Scientist: The target is the SUI1 domain-containing protein from an Omnitrophica bacterium: MIDIPEHFLPKDEQGREICPKCQKADAECTCPGYDPNQPQLERYSPKVLLEKKGRKGKTVTVINGLPADQCFLRDFAKKLKCQAGSGGTSYVEDGQGVIELQGDHRGLVHKLLKNKG

The starting binder is a nanobody, numbered sequentially along its chain: EVQLVESGGGLVEAGGSLRLSCVASGLTDNLYSMAWFRQVPGQEREFVSHIDVYDGTTYYADSVKGRFTISRDNAKNAMYLQMNELKPDDTAVYYCAADRGYPWNPRDPNNYDFWGQGTQVTVSS

Predicted starting complex, target first:
């Protein structure tokens, strides 16, 4: 049985992005601050987590709840890696964008998310 | 995981003051956002105030601006809500909420993963 996550909003059958809050296509969304002609990051609730990964418990900064747009993720991950001076990766999980950075970069990530880019 | 415990509620006369406290415990090292919400029975939770744990930036609902002040004590992992000039309309159960990131819409209760059990505030006329 296909499990549709309540906080995950995939693209619809026409490839239109679904609002993460109301689960309607961008053109049909009525959430406050929504503008279908200017994508609004305020529709997303990215989480910034510090995790320990691997056998040695290496510190990783994880950002999830991002738009599942490959171009956005590549560009934002590149900016984050460059400014952090560290390695990282990006991917899509459960229809949400995810970025991981080696080390503790929560301050840098917080500033970039707050400035929306 | 994360446990939030509120305290400081009670009965107060209109025009009076109360200070609510919320102490976070457990795996708290990834909490970046904390907020207060309130709820009257039979109604949805109403946003009251939010504090960004990282930079201290605060937000308030229009109905409480100038009367309520949110603050935080990093050493105690605690958040406070100083409520002055209380009105009967402020009567509600007050909930502490927290999240592991920065919700771009802090007014939305669905953006918070962790919740306390609530503390009753009653303002008599």
């Amino acid at each position: 049985m296909i499990d549709i996550p309540e906080h995950f909003l995939p693209k619809d059958e026409q490839g239109r992005e679904i609002c993460p809050k109301c689960q309607k296509a961008d053109a049909e969304c009525t959430c406050p601050g929504y503008d279908p002609n200017q994508p609004q990051l305020e529709r997303y609730s990215p989480k910034v987590l510090l995790e320990k990964k691997g056998r040695k418990g290496k510190t990783v900064t994880v950002i999830n709840g991002l738009p599942a747009d490959q171009c956005f993720l590549r560009d934002f991950a590149k900016k984050l890696k460059c400014q952090a001076g560290s390695g990282g990766t990006s991917y899509v999980e459960d229809g949400q964008g995810v970025i991981e950075l080696q080390g503790d970069h929560r301050g840098l990530v917080h500033k970039l998310l707050k400035n929306k880019g | 995981e994360v446990q939030l415990v509120e305290s400081g509620g009670g009965l107060v006369e209109a025009g009076g003051s109360l200070r609510l406290s919320c102490v976070a415990s457990g795996l708290t090292d990834n909490l970046y956002s904390m907020a207060w919400f309130r709820q009257v029975p039979g109604q949805e939770r109403e946003f009251v105030s939010h504090i960004d744990v990282y930079d201290g930036t605060t937000y308030y609902a229009d109905s409480v601006k100038g009367r309520f002040t949110i603050s935080r004590d990093n050493a105690k992992n605690a958040m406070y809500l100083q409520m002055n000039e209380l009105k009967p309309d402020d009567t509600a159960v007050y909930y502490c909420a927290a999240d592991r990131g920065y919700p771009w819409n802090p007014r939305d209760p669905n953006n918070y993963d962790f919740w306390g059990q609530g503390t009753q505030v009653t303002v008599s006329s």

Where do they meet?

Colleague: Every structure and outcome here reflects a computed prediction rather than a laboratory measurement. The target site includes a strand from Lys47 to Leu50, the preceding stretch from Leu41 to Pro46, and a helix bearing Arg106, His110, Leu113 and Lys114. The binder's CDR1 loop lies by the strand and Arg106, CDR2 faces the helix, and CDR3 reaches all these elements. This design is our first baseline.

Scientist: Take asparagine 105 to tyrosine, in CDR3. Asn105 only grazes target Glu42. Is this mutant expected to bind less well than the baseline?

Colleague: Yes, weaker binding is predicted. The mutant cannot be placed reliably on the target, so no contacts explain the loss.

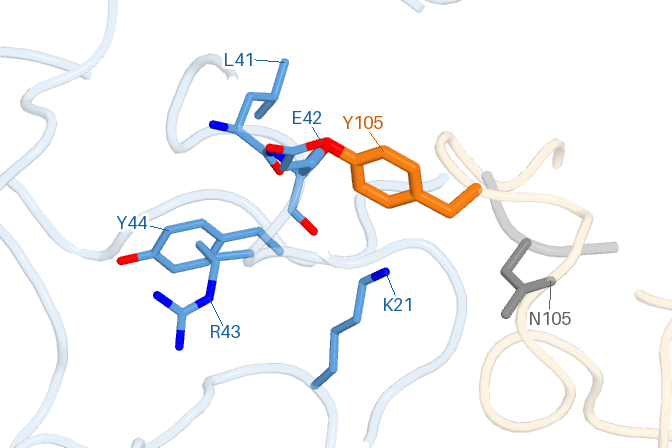
Asparagine 105 to tyrosine, with the old side chain gray, the new one orange, and target residues including Leu41, Glu42 and Tyr44 blue. Only one of the repeated predictions is pictured each time, with dashes for its possible hydrogen bonds; only those that persist from model to model count as bonds in the text.

Scientist: In CDR3, Tyr102 rests against target His110. Does tyrosine 102 to lysine leave predicted binding intact?

Colleague: No, it impairs predicted binding, and the binder's position becomes uncertain. Perhaps a flexible, charged chain is a poor replacement for a ring against histidine.

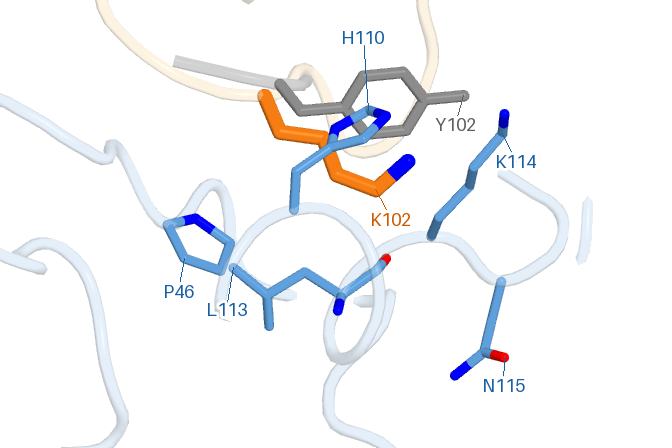
Tyrosine 102 to lysine, near target His110, Leu113 and Lys114.

Scientist: Now combine aspartate 52 to isoleucine, aspartate 55 to asparagine and tyrosine 102 to leucine. Both CDR2 aspartates form salt bridges with target Lys114, and target His110 hydrogen-bonds to Asp52 and touches Tyr102. Does this mutant gain or lose computed affinity?

Colleague: Neither; predicted affinity is about the same, but the binder sits differently. Ile52 has no stable partner, Asn55 meets target Thr30 and the Cys31 backbone, and Leu102 lies against target Phe72 and Asp75. That says little about the original site, and the baseline stays.

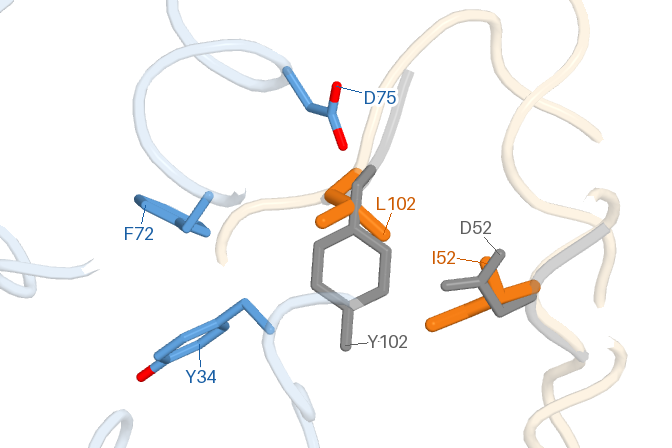
Tyrosine 102 to leucine and aspartate 52 to isoleucine, with the old binder overlaid on the new pose, near target Tyr34, Phe72 and Asp75.

Scientist: Consider tyrosine 32 to alanine, tyrosine 54 to threonine and tryptophan 104 to valine. Tyr32 in CDR1 touches target Val48 and Arg106, and Tyr54 in CDR2 touches Gly107 and His110. Trp104 in CDR3 covers target Leu41, Glu42, Tyr44, Pro46 and Leu113. Is binding expected to hold, rise or fall?

Colleague: It is likely to fall, and no dependable arrangement emerges. Shrinking these aromatics probably removes packing surface, though no single substitution can be blamed.

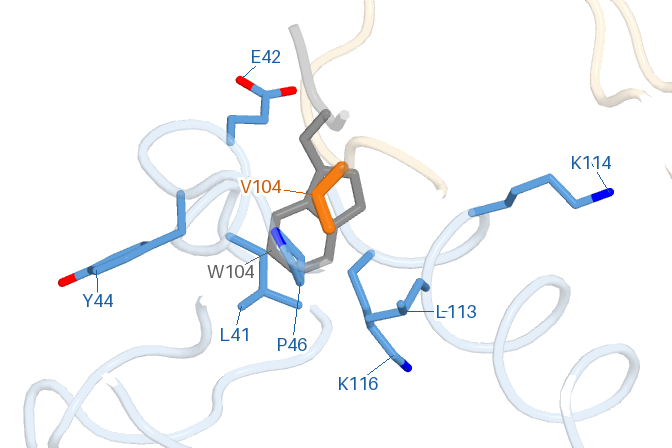
Tryptophan 104 to valine, near target Leu41, Tyr44, Pro46 and Leu113.

Scientist: What about tyrosine 32 to isoleucine, aspartate 55 to glycine and tryptophan 104 to tyrosine? That involves the same Tyr32 and Trp104 contacts, including tryptophan's hydrogen bond to the target's Leu113 backbone, plus Asp55's bridge to Lys114. Favourable or unfavourable?

Colleague: Unfavourable for predicted binding, with no trustworthy placement. Keeping a ring at 104 is not enough in this combination; lost packing or lost charge could each contribute.

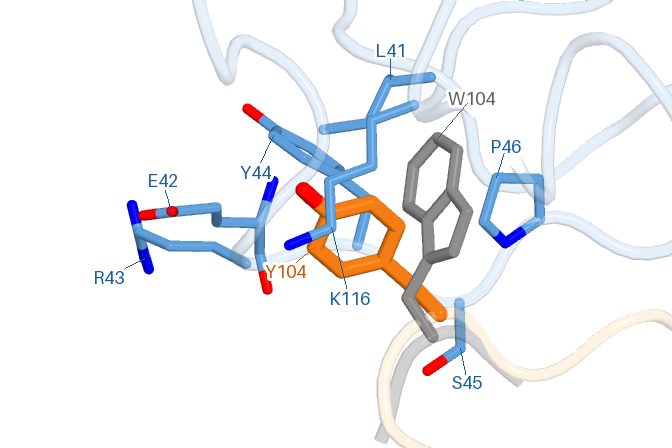
Tryptophan 104 to tyrosine, near target Leu41, Glu42, Tyr44 and Pro46.

Scientist: Another mutant has tyrosine 59 to phenylalanine, tyrosine 102 to arginine and asparagine 105 to phenylalanine. Tyr59 in CDR2 has no consistent partner, while Tyr102 meets target His110 and Asn105 brushes Glu42. Is poorer binding to be expected?

Colleague: Yes, poorer binding is expected, and the complex is uncertain. Arginine may share lysine's difficulty at 102, but its effect is not isolated.

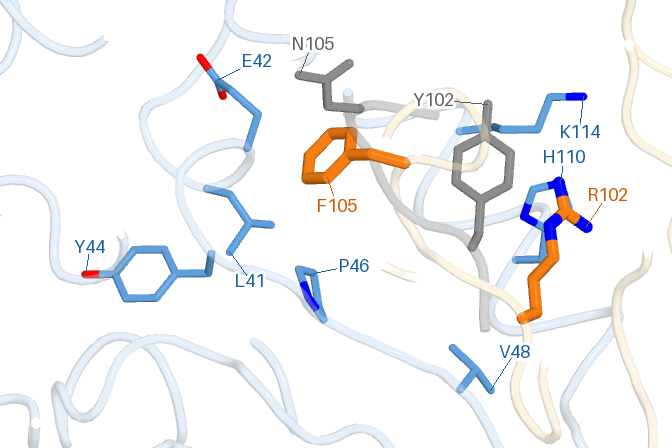
Tyrosine 102 to arginine and asparagine 105 to phenylalanine, near target Glu42, Pro46 and His110.

Scientist: Within CDR3, take tryptophan 104 to phenylalanine, asparagine 105 to tyrosine and aspartate 108 to arginine. Trp104 lies between the target's Leu41 stretch and Leu113, Asn105 skims Glu42, and Asp108 makes no lasting contact. Does modelled binding survive?

Colleague: Yes, and it is predicted to improve, making this the baseline. The binder shifts. Phe104 nestles among target Ile4, Pro46, Lys47, Ile63, Val109 and Leu113, and its backbone hydrogen-bonds to that of Pro46. Tyr105 leans on target Leu41, Glu42 and Pro46, while Arg108 bonds to the backbone of Glu42 and Tyr44. Binder Tyr102 gains a backbone pairing with target Val48, which binder Tyr32 no longer touches.

Hydrophobic burial and backbone pairing plausibly explain the gain, but the credit belongs to the set. Tyr105 alone is unfavourable, so context matters.

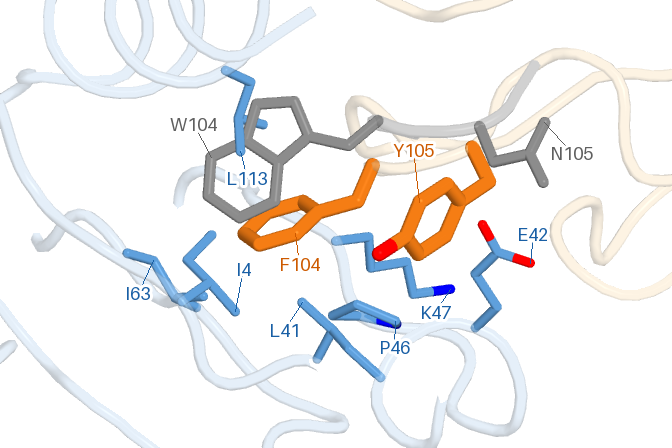
Tryptophan 104 to phenylalanine and asparagine 105 to tyrosine, with the old binder overlaid on the new pose, near target Leu41, Pro46, Ile63 and Leu113.

Scientist: Tyr102 now touches target Val48 and pairs with its backbone. Does tyrosine 102 to histidine gain or lose computed affinity?

Colleague: It loses predicted affinity. His102 keeps those contacts, while binder Tyr54 leaves target His110 and binder Thr57 reaches Lys114. The smaller, more polar ring may suit this spot less well, though the contacts give no clear answer.

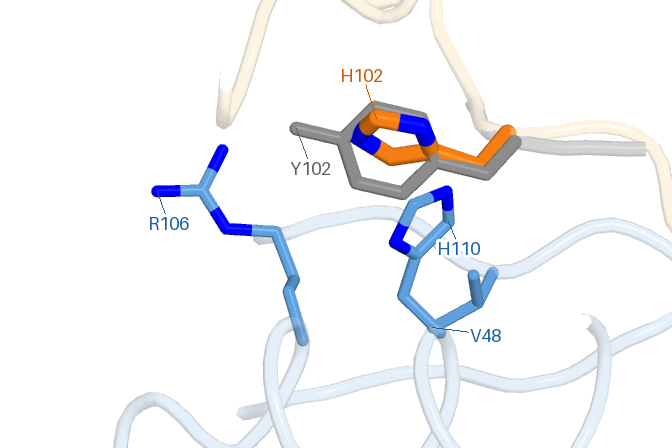
Tyrosine 102 to histidine, near target Val48, Arg106 and His110.

Scientist: Gly101 in CDR3 hardly contacts target Val48 and Leu49. Is glycine 101 to alanine expected to keep, gain or lose binding?

Colleague: It is likely to lose a great deal, with no reliable fit remaining. The loop may need glycine's unusual backbone angles, or a side chain may disturb its approach to the strand.

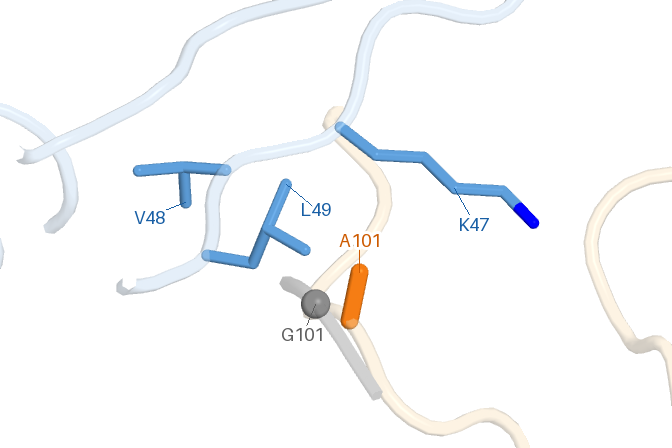
Glycine 101 to alanine, near target Lys47, Val48 and Leu49.

Scientist: Consider tyrosine 102 to asparagine, proline 103 to valine and phenylalanine 104 to leucine. Tyr102 pairs with target Val48, Pro103 grazes Pro46 and Lys47, and Phe104 occupies the hydrophobic patch. Is that favourable or unfavourable?

Colleague: Strongly unfavourable in the prediction, and the binder finds no convincing position. Losing the aromatics along with proline's rigidity may undermine both packing and loop shape.

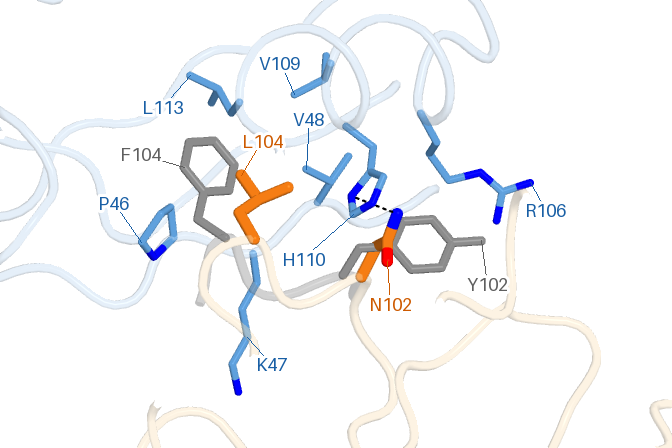
Phenylalanine 104 to leucine and tyrosine 102 to asparagine, near target Pro46, Val48, Val109 and Leu113.

Scientist: Suppose instead tyrosine 102 to leucine, proline 103 to aspartate and arginine 108 to lysine. Besides those Tyr102 and Pro103 contacts, this involves Arg108's bonds to the target backbone at Glu42 and Tyr44. Is this mutant predicted to bind less well than the baseline?

Colleague: No, comparable binding is predicted, and the baseline stands. Leu102 keeps the pairing with target Val48 and touches His110, Asp103 meets Lys47, and Lys108 retains the Glu42 bond. Binder Asn30 gains target Leu49 and Leu50, while binder Asp113 loses its salt bridge to Lys47. Gains and losses may cancel.

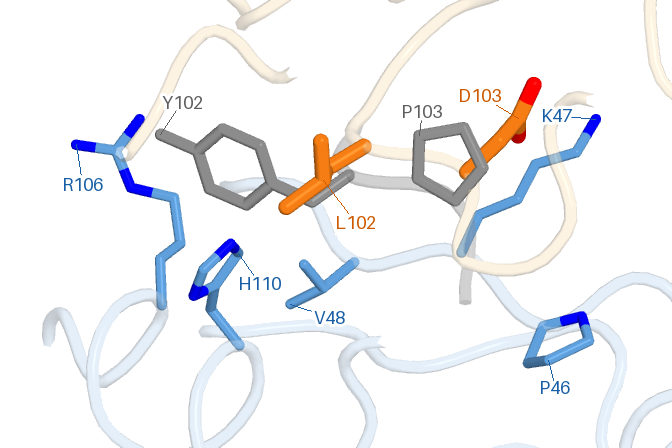
Tyrosine 102 to leucine and proline 103 to aspartate, near target Lys47, Val48 and His110.

Scientist: Asn111 in CDR3 touches and hydrogen-bonds to target Ser45. Does asparagine 111 to alanine leave modelled binding intact?

Colleague: Yes, and predicted binding improves, so this becomes the baseline. Ala111 only brushes Ser45, but the backbone of binder Asn110 now bonds to that serine. Arg108 trades its bond to the target's Glu42 backbone for one to Leu41, and Tyr105 leaves Glu42. A smaller side chain may let the loop settle more comfortably.

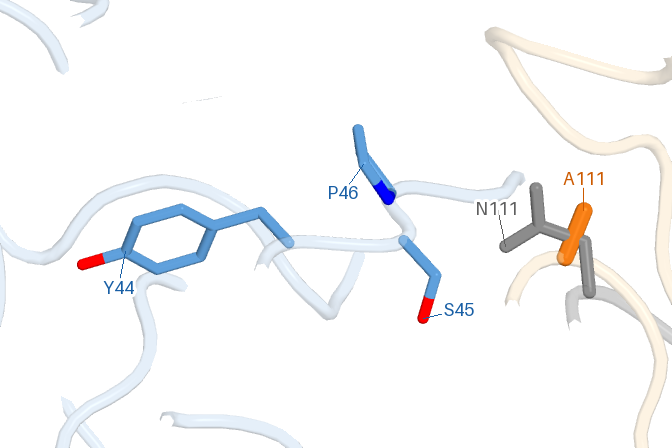
Asparagine 111 to alanine, near target Tyr44, Ser45 and Pro46.

Scientist: Asp52 hydrogen-bonds to target His110 and bridges to Lys114. Tell me whether aspartate 52 to glutamate gains or loses computed affinity.

Colleague: It loses much of its predicted affinity. Glu52 keeps the salt bridge and still touches His110, but without the hydrogen bond. Binder Tyr54 also loses His110, and Arg108 its bond to target Leu41. Since charge is unchanged, the extra length probably spoils the geometry.

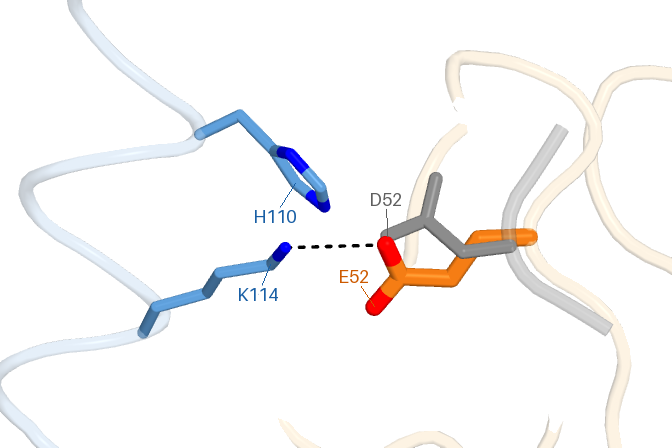
Aspartate 52 to glutamate, with the old binder overlaid on the new pose, near target His110 and Lys114.

Scientist: Gly101 still lies lightly against target Val48 and Leu49. Is glycine 101 to glutamine expected to keep, gain or lose binding?

Colleague: A large loss is expected. Gln101 does rest against target Lys47 and Leu49, but binder Tyr102 loses Leu113 and Arg108 its Leu41 bond. Together with alanine, this suggests that glycine's shape matters more than added contact.

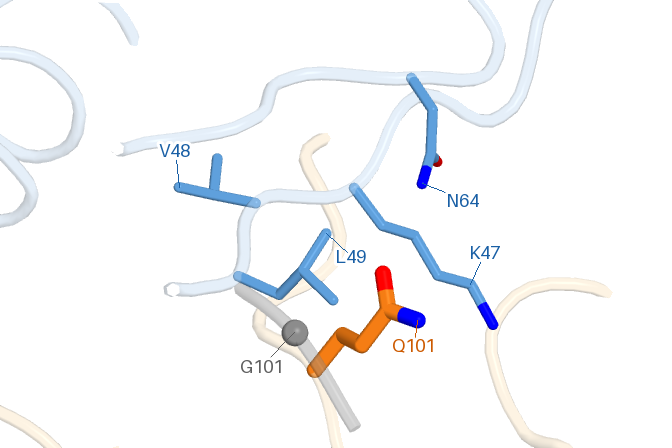
Glycine 101 to glutamine, near target Lys47, Val48, Leu49 and Asn64.

Scientist: Asn30 in CDR1 has no persistent partner in this baseline. Is asparagine 30 to aspartate favourable or unfavourable?

Colleague: Favourable for predicted binding, and it joins the baseline. Asp30 forms a salt bridge with target Arg106, although binder Asp52 loses its packing against His110. The likely benefit is a complementary charge with almost no change in size.

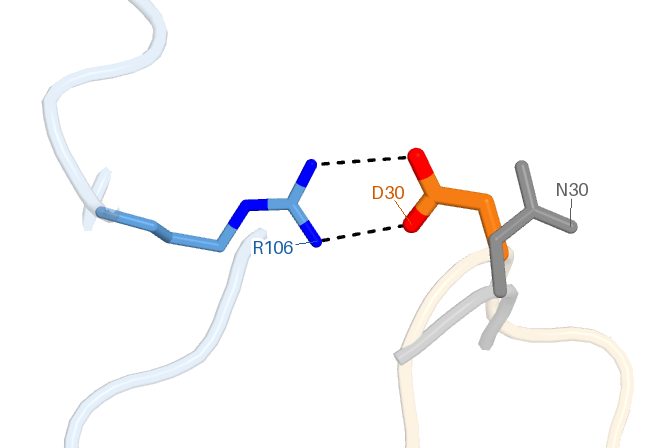
Asparagine 30 to aspartate, near target Arg106.

Scientist: Take tyrosine 54 to serine, asparagine 110 to arginine and alanine 111 to glutamate. Tyr54 lies against target Arg106 and His110; binder Asn110 bonds through its backbone to target Ser45, which Ala111 grazes. Would this mutant be expected to bind less well?

Colleague: Yes, far weaker binding is predicted. Arg110 and Glu111 both bond to Ser45, but the binder shifts and Ser54 has no regular partner. Asp30 loses its bridge to target Arg106, and Asp52 and Tyr59 their bonds to Lys114. The new CDR3 bonds apparently cannot offset loosening along the helix.

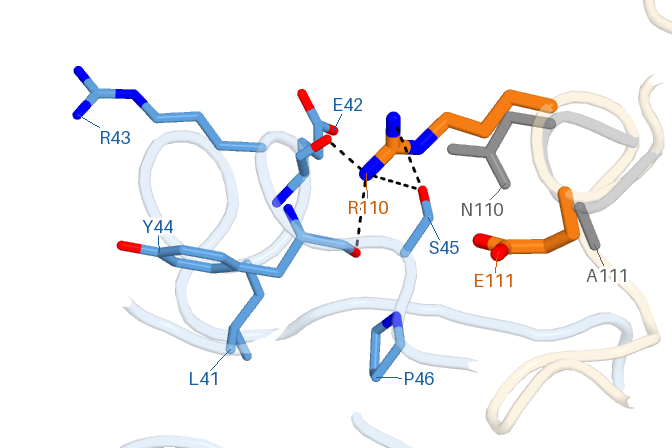
Asparagine 110 to arginine and alanine 111 to glutamate, with the old binder overlaid on the new pose, near target Glu42, Tyr44 and Ser45.

Scientist: What of leucine 31 to valine, threonine 57 to arginine and tyrosine 102 to histidine? Leu31 skims target Arg106, Thr57 skims Lys114, and Tyr102 pairs with Val48 while touching His110 and Leu113. Is modelled binding left intact?

Colleague: No, predicted binding is impaired. Val31 still skims Arg106, Arg57 finds no stable contact, and His102 loses Leu113. The Asp30 and Asp52 salt bridges disappear, as does Tyr59's bond to target Lys114. Histidine is already unfavourable alone, and a positive charge near Lys114 may add to the cost.

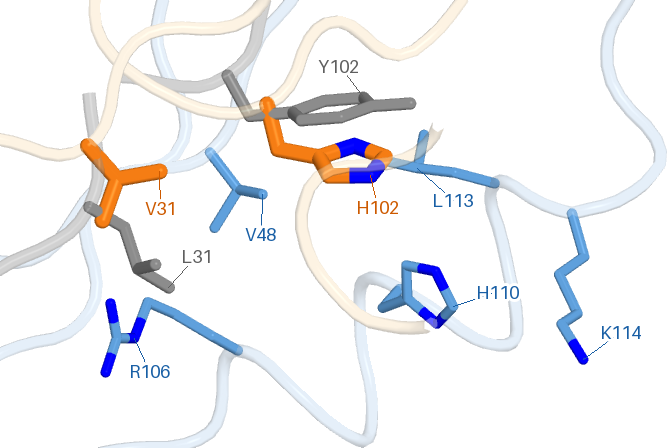
Tyrosine 102 to histidine and leucine 31 to valine, near target Val48, Arg106, His110 and Leu113.

Scientist: Which design is best overall?

Colleague: The one carrying asparagine 30 to aspartate, tryptophan 104 to phenylalanine, asparagine 105 to tyrosine, aspartate 108 to arginine and asparagine 111 to alanine: EVQLVESGGGLVEAGGSLRLSCVASGLTDDLYSMAWFRQVPGQEREFVSHIDVYDGTTYYADSVKGRFTISRDNAKNAMYLQMNELKPDDTAVYYCAADRGYPFYPRRPNAYDFWGQGTQVTVSS

It is predicted to bind far better than the start, with moderate confidence in its interface.

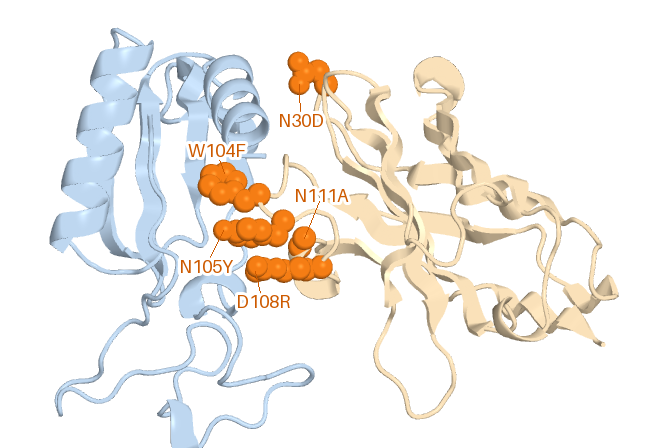
The final complex, with the target pale blue, the binder pale orange and side chains that differ from the start as orange spheres.

Scientist: So what does this target want from a binder?

Colleague: The predictions favour a CDR3 whose backbone pairs with target Pro46 and Val48, with Phe104 in the hydrophobic patch between strand and helix. Alongside it, Tyr105 covers target Leu41 and Pro46, and Arg108 engages Glu42. They favour glycine at binder position 101, a small alanine at 111, and tyrosine at 102, where leucine is tolerated in combination.

They also favour aspartates facing the target's positive charges: binder Asp30 for Arg106, Asp52 and Asp55 for Lys114, and Asp99 and Asp113 for Lys47. Binder Tyr54 and Tyr59 add support along the helix.

They disfavour adding a side chain at 101, lengthening Asp52, placing lysine or histidine at 102, and combinations that replace interface aromatics with small residues.